The target was a bacterial tRNA-specific adenosine deaminase, an enzyme that converts adenosine to inosine in transfer RNA.

Target sequence: MRVLVQDSNTSKIKNVLCDAADEFFIRKALFLARQSENQEIPIGAVLTKDGTILGEGFNCPVKTIDPTAHAEMLAIREAARNLGNYRLLKTTLYVTLEPCLMCLGAIVHARIQRLVFGAFRPLRAWTKKEGCRILDELWTNHRLSWKGGILSDECSSALKEFFRKRR

The site comprised a helical face running from Ala20 to Arg34 and neighbouring strands, including a turn at Asp50 and Gly51. The binder was a helical miniprotein of 76 residues.

Starting binder sequence: QSLRARALDEAFADPEMQRVLQKAQKELRKRLGKPSDEEAGEFYAELAEYIYRERHELGSGESPSELFRQFLRQYQ

Backbone model:
């Protein structure tokens, strides 16, 4: 195993290695997205701490008749049970699609440290200028760092295939 | 599709590889205590690539568990 360069007082070194690790966990989330039933939009999520997956989820609001049963929500609920704490400190959530505003709120309430996503939403993205202002208003009690675009083409292809089949 | 992408897709679809990845997680924790996501993700990906190459480029018939033990010997 290559030994990762330890952060000796700078965060720059950690950032060099983050993209490779992010691809592993986004690819796991993408695999989960493919487990969604044919009526479900194929979205998957993985929540980690200290290199361990604490929670997984895929989108299932149609099957469960639950408008909140998004991949992110399932991963958060499972991780909280496994950790024994509703505050998910020092965790990372990986998801194949930019979270909606509901899930973004849940992520902030859960105190998740880092959000990584694949595809950007084509419409109504919070990551656009107006959405970033929402995060600025929420930062008074928690800072969320985020990154998007990891394996974006592959994550988008799953969504495009789903919508192509519907019409 | 890259070699890493193919190796990981195969690994995630294979129940024996899922068990091997669980063993790999335990081994990494034993060696590092609290590995970062960066350390863990790279370790799992390197293992998946190793097994994929052994199976598909080198023609190995050994099980994922046997190949994991070989990986660890080389990995130190």
């Amino acid at each position: 195993m290559r030994v990762l360069v330890q952060d000796s007082n700078t965060s720059k070194i950690k950032n060099v290695l983050c993209d490779a690790a992010d691809e592993f966990f986004i690819r796991k989330a993408l695999f989960l997205a493919r487990q969604s039933e044919n009526q479900e939009i194929p979205i998957g999520a993985v929540l980690t701490k200290d290199g361990t997956i604490l929670g997984e989820g895929f989108n299932c609001p149609v099957k469960t008749i639950d408008p909140t049963a998004h991949a992110e929500m399932l991963a958060i609920r499972e991780a909280a049970r496994n950790l024994g704490n509703y505050r998910l400190l020092k965790t990372t959530l990986y998801v194949t699609l930019e979270p909606c505003l509901m899930c973004l709120g849940a992520i902030v309430h859960a105190r998740i440290q880092r959000l990584v996503f694949g595809a950007f939403r084509p419409l109504r993205a919070w990551t656009k200028k107006e959405g970033c202002r929402i995060l600025d208003e929420l930062w008074t009690n928690h800072r969320l760092s985020w990154k998007g675009g990891i394996l974006s083409d592959e994550c988008s292809s799953a969504l495009k295939e789903f919508f192509r089949k519907r019409r | 599709q890259s070699l890493r992408a193919r190796a990981l897709d195969e690994a995630f679809a294979d129940p024996e590889m899922q068990r091997v990845l669980q063993k790999a997680q335990k081994e990494l924790r034993k060696r590092l205590g609290k590995p970062s996501d960066e350390e863990a993700g790279e370790f799992y990906a390197e293992l998946a690539e190793y097994i994929y190459r052994e199976r598909h480029e080198l023609g190995s018939g050994e099980s994922p568990s046997e190949l994991f033990r070989q990986f660890l010997r080389q990995y130190q």

All structures and binding effects were evaluated computationally, and none was measured. Each variant was compared with the parent sequence, meaning the best design up to that point.

## Variant 1: Q25E

The Q25E change seemed to do nothing to predicted binding. In the binder's second helix, Gln25 rested against target Thr52. Glutamate kept this contact and added a hydrogen bond, whose benefit may have been offset by the cost of partly shielding a charge from water. Gln25 was retained.

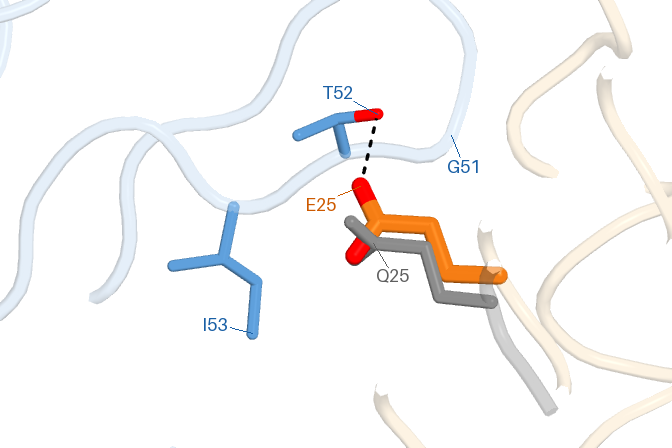
Q25E near target Gly51, Thr52 and Ile53, with the old side chain in gray, the new one in orange and target residues in blue. Each close-up shows one of several predicted models, with close polar atoms joined by dashes; the text counts only contacts that most of the models share.

## Variant 2: E42L

For E42L, the computation gave tighter binding to the target. Glu42, in the binder's third helix, only grazed target Ala20, and leucine made no persistent contact. Elsewhere, binder Arg29 gained a hydrogen bond to the backbone of target Asp50. The benefit may have been indirect, arising from a steadier helix or the removal of a charge beside a nonpolar patch. This variant became the parent sequence.

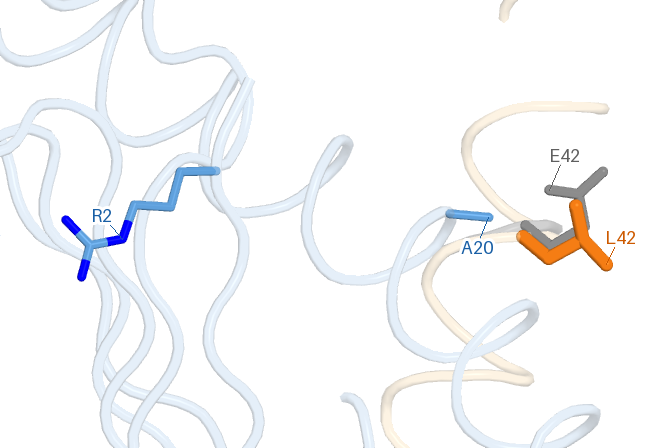
E42L with target Arg2 and Ala20.

## Variant 3: M17F

In this model, M17F appeared to leave the binder far worse at binding the target. Met17, in the second helix, had no lasting target contact, and the variant could not be placed reliably on the target. A rigid aromatic ring may have disturbed the binder's own packing where flexible methionine fitted. The substitution was discarded.

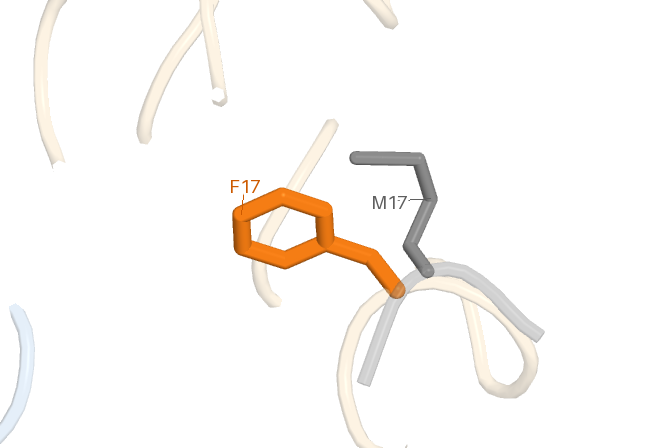
M17F, with no target residue near enough to be drawn.

## Variant 4: P35T/E38A/A40E

The P35T/E38A/A40E change seemed to hurt predicted binding severely. In the parent sequence, loop residue Pro35 skimmed target Asp50 and Gly51. In the third helix, Glu38 lay against target Leu17, Cys18 and Ala21, and Ala40 against Gly51. The variant had no dependable bound arrangement. Glutamate at position 40 may have crowded the target's turn, although the loss of proline's rigidity or of the Glu38 contacts could also have contributed. None was kept.

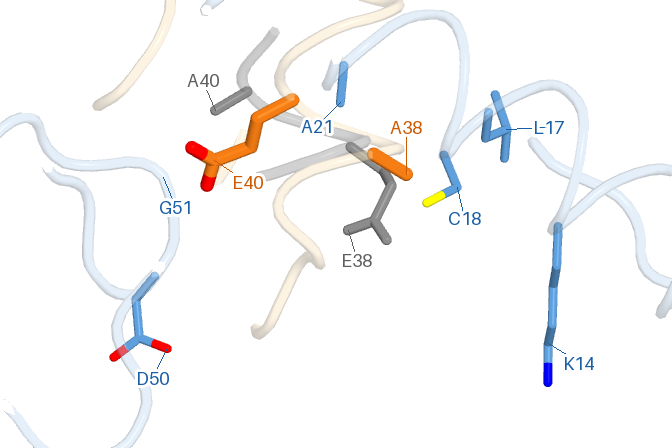
E38A and A40E with target Leu17, Cys18, Ala21, Asp50 and Gly51.

## Variant 5: Q1M/A5G/L8I

Computed binding was tighter with Q1M/A5G/L8I. At the binder's N-terminus, Met1 brushed target Arg27 and Glu154, whereas glutamine had made no regular contact. In the first helix, Gly5 stayed at the fringe of target Arg27, and Ile8 packed against Phe24 and Arg27 as leucine had. Binder Asp37 also gained packing against target Thr48. The helix may have seated better, but no single substitution could be credited. All three were carried forward.

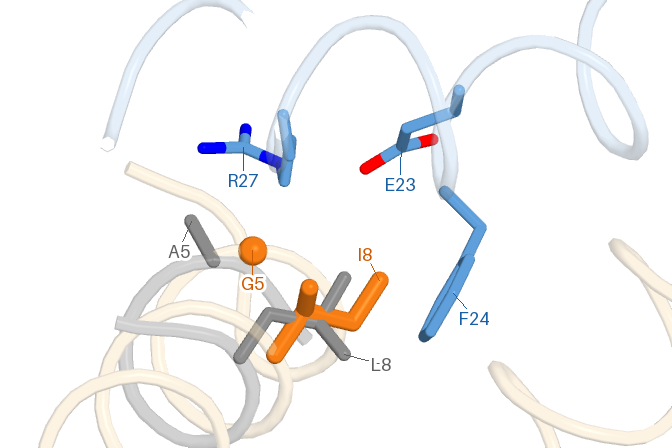
L8I and A5G with target Glu23, Phe24 and Arg27.

## Variant 6: A13Q

A13Q appeared to make the binder better at binding the target in the model. Both alanine and glutamine at this first-helix position made only marginal contact with target Phe31, and binder Arg29 lost its hydrogen bond to the Asp50 backbone. The contacts did not explain the gain. Gln13 entered the parent sequence.

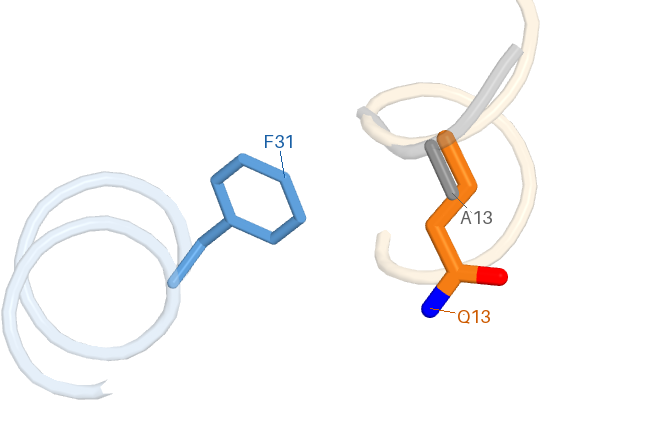
A13Q beside target Phe31.

## Variant 7: S2T/L32K

The S2T/L32K change seemed to help predicted binding. Near the binder's N-terminus, Ser2 had grazed target Arg27, whereas Thr2 grazed Glu23. Position 32, in the second helix, made no sustained target contact with either side chain. Binder Ile8 gained packing against target Glu23, and binder Asp9 formed a salt bridge with target Arg27. These contacts suggested a better-seated first helix, though the two substitutions were not separated. Both were kept.

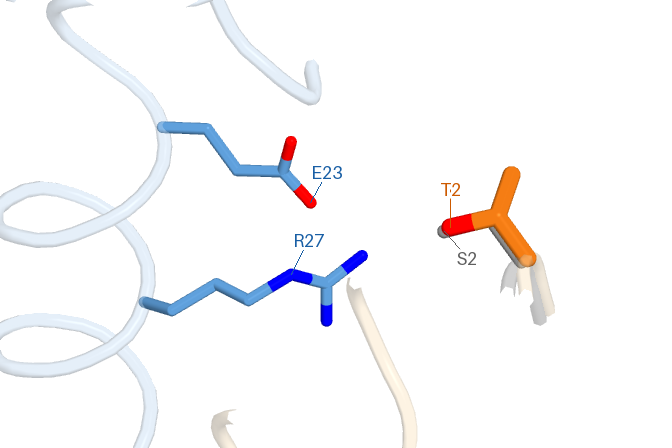
S2T with target Glu23 and Arg27.

## Variant 8: F12L/R29Y/K34S

For F12L/R29Y/K34S, computed binding was essentially unaltered. In the first helix, Phe12 covered target Phe24, Arg27, Lys28 and Phe31, and the smaller leucine no longer reached Phe24. Binder Arg29 had regained its bond to the target Asp50 backbone in the parent sequence, but tyrosine only brushed that residue. In the binder's loop, Ser34 hydrogen-bonded to Asp50 where lysine had packed, and binder Gln13 settled against target Phe31. Gains and losses may have cancelled, and the parent sequence was unchanged.

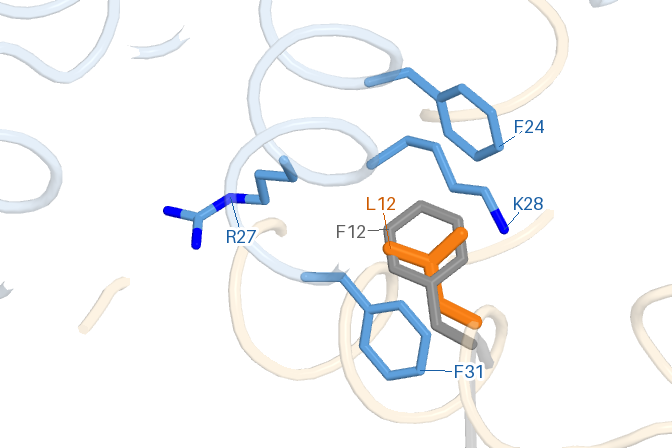
F12L with target Phe24, Arg27, Lys28 and Phe31.

## Variant 9: D9E

In this model, D9E appeared to leave the binder no better or worse at binding the target. Asp9, in the first helix, paired with target Arg27. The longer glutamate formed salt bridges with both Arg27 and Arg34, but also approached target Glu154, whose like charge may have offset the added attraction. Asp9 was retained.

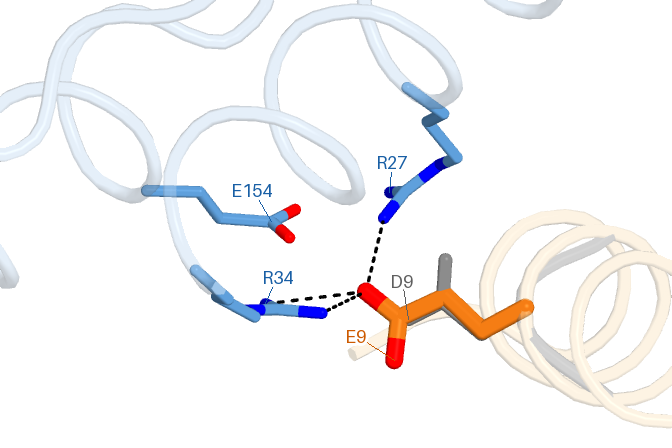
D9E with target Arg27, Arg34 and Glu154.

## Variant 10: D9Y

The D9Y change seemed to have little effect on predicted binding. Tyrosine gave up the salt bridge to target Arg27 and lay against target Phe31 and Arg34, while binder Gln13 also packed against Phe31. Aromatic packing apparently compensated for the lost charge pair, suggesting that this position did not require an acid. The substitution was not adopted.

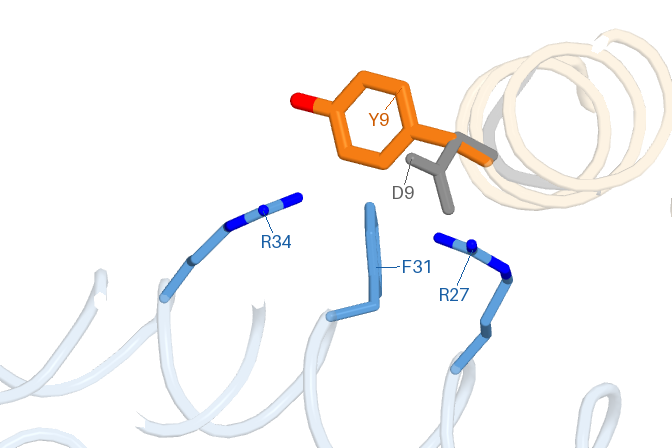
D9Y with target Arg27, Phe31 and Arg34.

## Variant 11: A40E/Y44E

The computation gave much weaker binding for A40E/Y44E. In the third helix, Ala40 had sat against target Gly51, while Tyr44 packed on target Phe24 and Phe25 and hydrogen-bonded to the Gly51 backbone. No reliable complex was obtained for the variant. Carboxylates were probably poorly suited to an aromatic patch and a turn bearing Asp50. A40E had also been present in variant 4, but was never tested alone. Both substitutions were discarded.

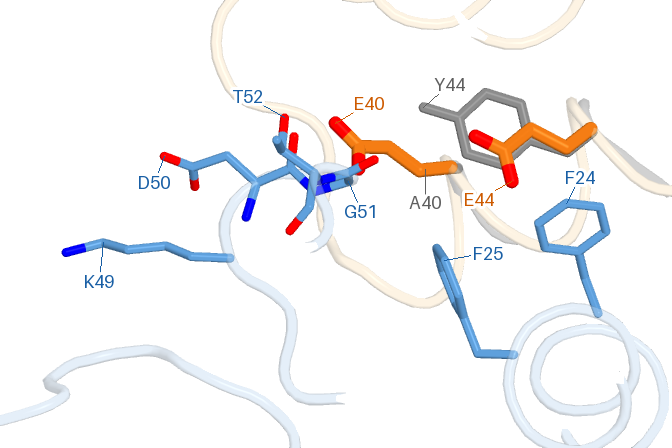
Y44E and A40E laid onto the parent's pose, with target Phe24, Phe25, Asp50 and Gly51.

## Variant 12: L42E

L42E appeared to leave the modelled binder worse at binding the target. Leu42 lay at the edge of target Ala20 and Ala21, and the restored glutamate packed against Ala20. Closer contact was thus no advantage, perhaps because it placed a charge against a nonpolar surface. The result agreed with variant 2, and Leu42 was kept.

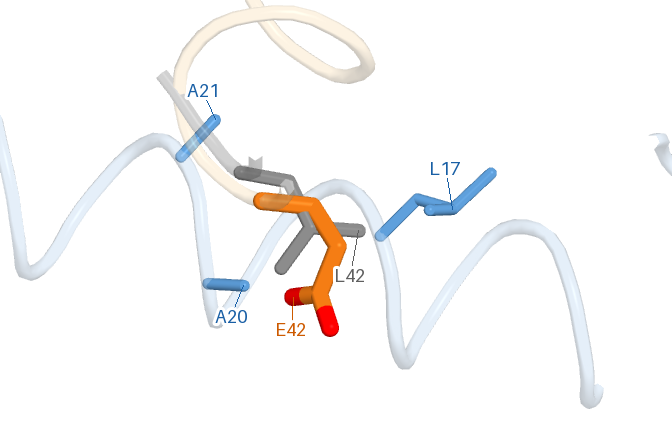
L42E with target Leu17, Ala20 and Ala21.

## Variant 13: R29K

The R29K change seemed to make no real difference to predicted binding. Lysine preserved the positive charge in the second helix but lost arginine's hydrogen bond to the target Asp50 backbone and made no stable contact in its place. As variants 6 and 8 also suggested, this bond appeared dispensable. Arg29 remained in the parent sequence.

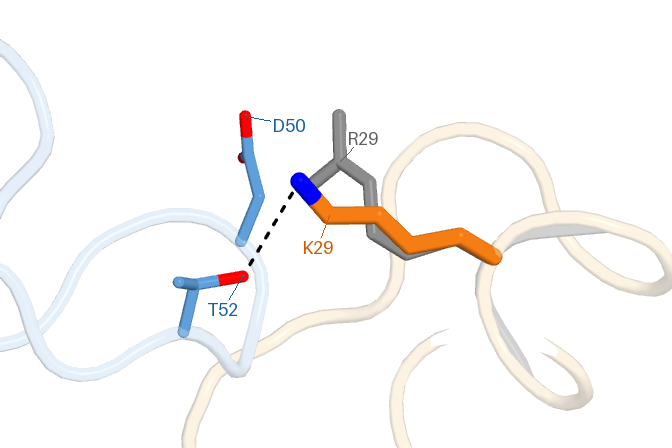
R29K with target Asp50 and Thr52.

## Variant 14: D37K

Computed binding was far weaker with D37K. In the third helix, Asp37 nestled against target Thr48, Lys49 and Thr92, hydrogen-bonding to both threonines and to the backbone of Asp50 and Gly51. Lysine lost this network and lay against the like-charged target Arg114. Binder Arg4 and Ile8 also lost contact with target Glu23, as did binder Leu21 with target Phe24. The short carboxylate probably anchored the whole interface by accepting hydrogen bonds that lysine could not. Asp37 was retained.

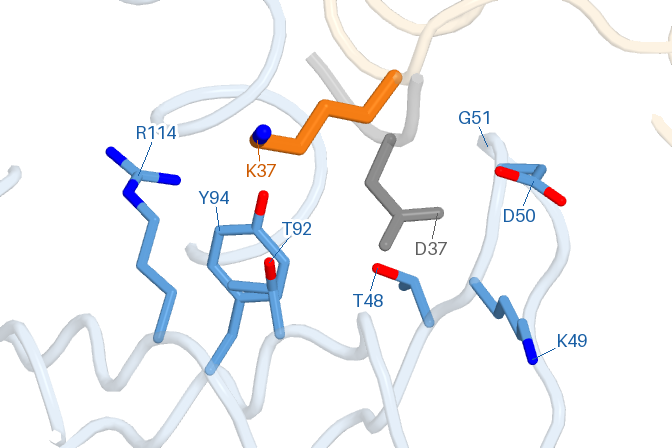
D37K with target Thr48, Lys49, Asp50, Gly51, Thr92 and Arg114.

## Variant 15: Q13D/L42F/Y44W

In this model, Q13D/L42F/Y44W appeared to leave the binder much worse at binding the target. Binder Asp13, like glutamine, only grazed target Phe31, while Phe42 packed against target Leu17 and Ala20 more closely than leucine had. Trp44 kept tyrosine's contacts with target Phe24 and Phe25 but lost the hydrogen bond to the Gly51 backbone. Binder Arg29, Pro35 and Glu38 gained contacts, whereas Arg4 and Ile8 left target Glu23 and Leu21 left target Phe24. The larger rings may have shifted the binder, although the substitutions were not isolated. None was kept.

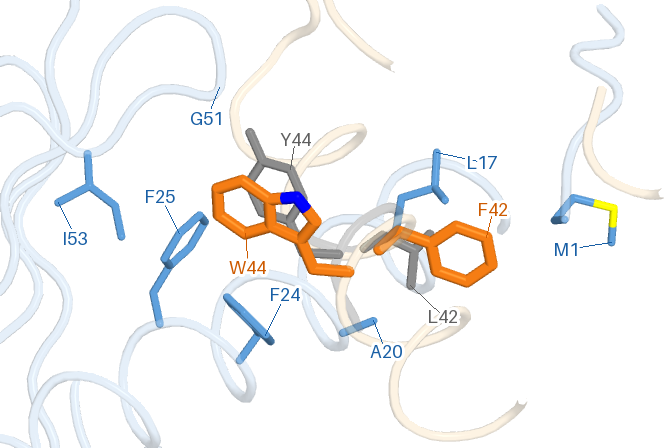
Y44W and L42F with target Leu17, Ala20, Phe24, Phe25 and Gly51.

## Final design and preferences of the site

The best design was variant 7, which carried Q1M/S2T/A5G/L8I/A13Q/L32K/E42L. Its interface was modelled with confidence, and its predicted binding was far better than that of the starting design.

Final binder sequence: MTLRGRAIDEAFQDPEMQRVLQKAQKELRKRKGKPSDEEAGLFYAELAEYIYRERHELGSGESPSELFRQFLRQYQ

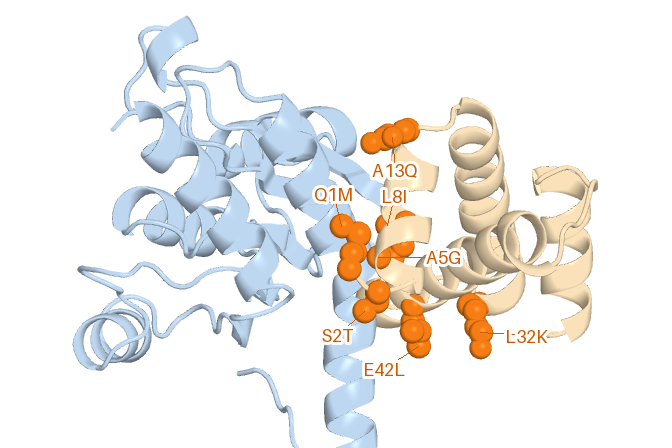
The final complex, with the target in pale blue, the binder in pale orange and side chains that differ from the start as orange spheres.

The predictions favored a short acidic side chain at binder position 37, bonded to target Thr48, Thr92 and the backbone of the Asp50–Gly51 turn. They also appeared to favor a small residue at position 40 and tyrosine at 44, which both packed on target Phe24 and Phe25 and bonded to Gly51, although these two positions were changed only in combinations. Nonpolar side chains at binder positions 8, 12 and 21 covered the target helix around Phe24, with Phe12 extending to Phe31. Position 9 accepted an acid or tyrosine, and positions 25 and 29 tolerated conservative substitutions.

At the periphery, the predictions favored leucine over glutamate at binder position 42 and glutamine over alanine at 13. They disfavored lysine at 37, phenylalanine in place of Met17, and combinations that placed glutamate at 40 or larger rings at 42 and 44. An added hydrogen bond or salt bridge did not by itself ensure better predicted binding.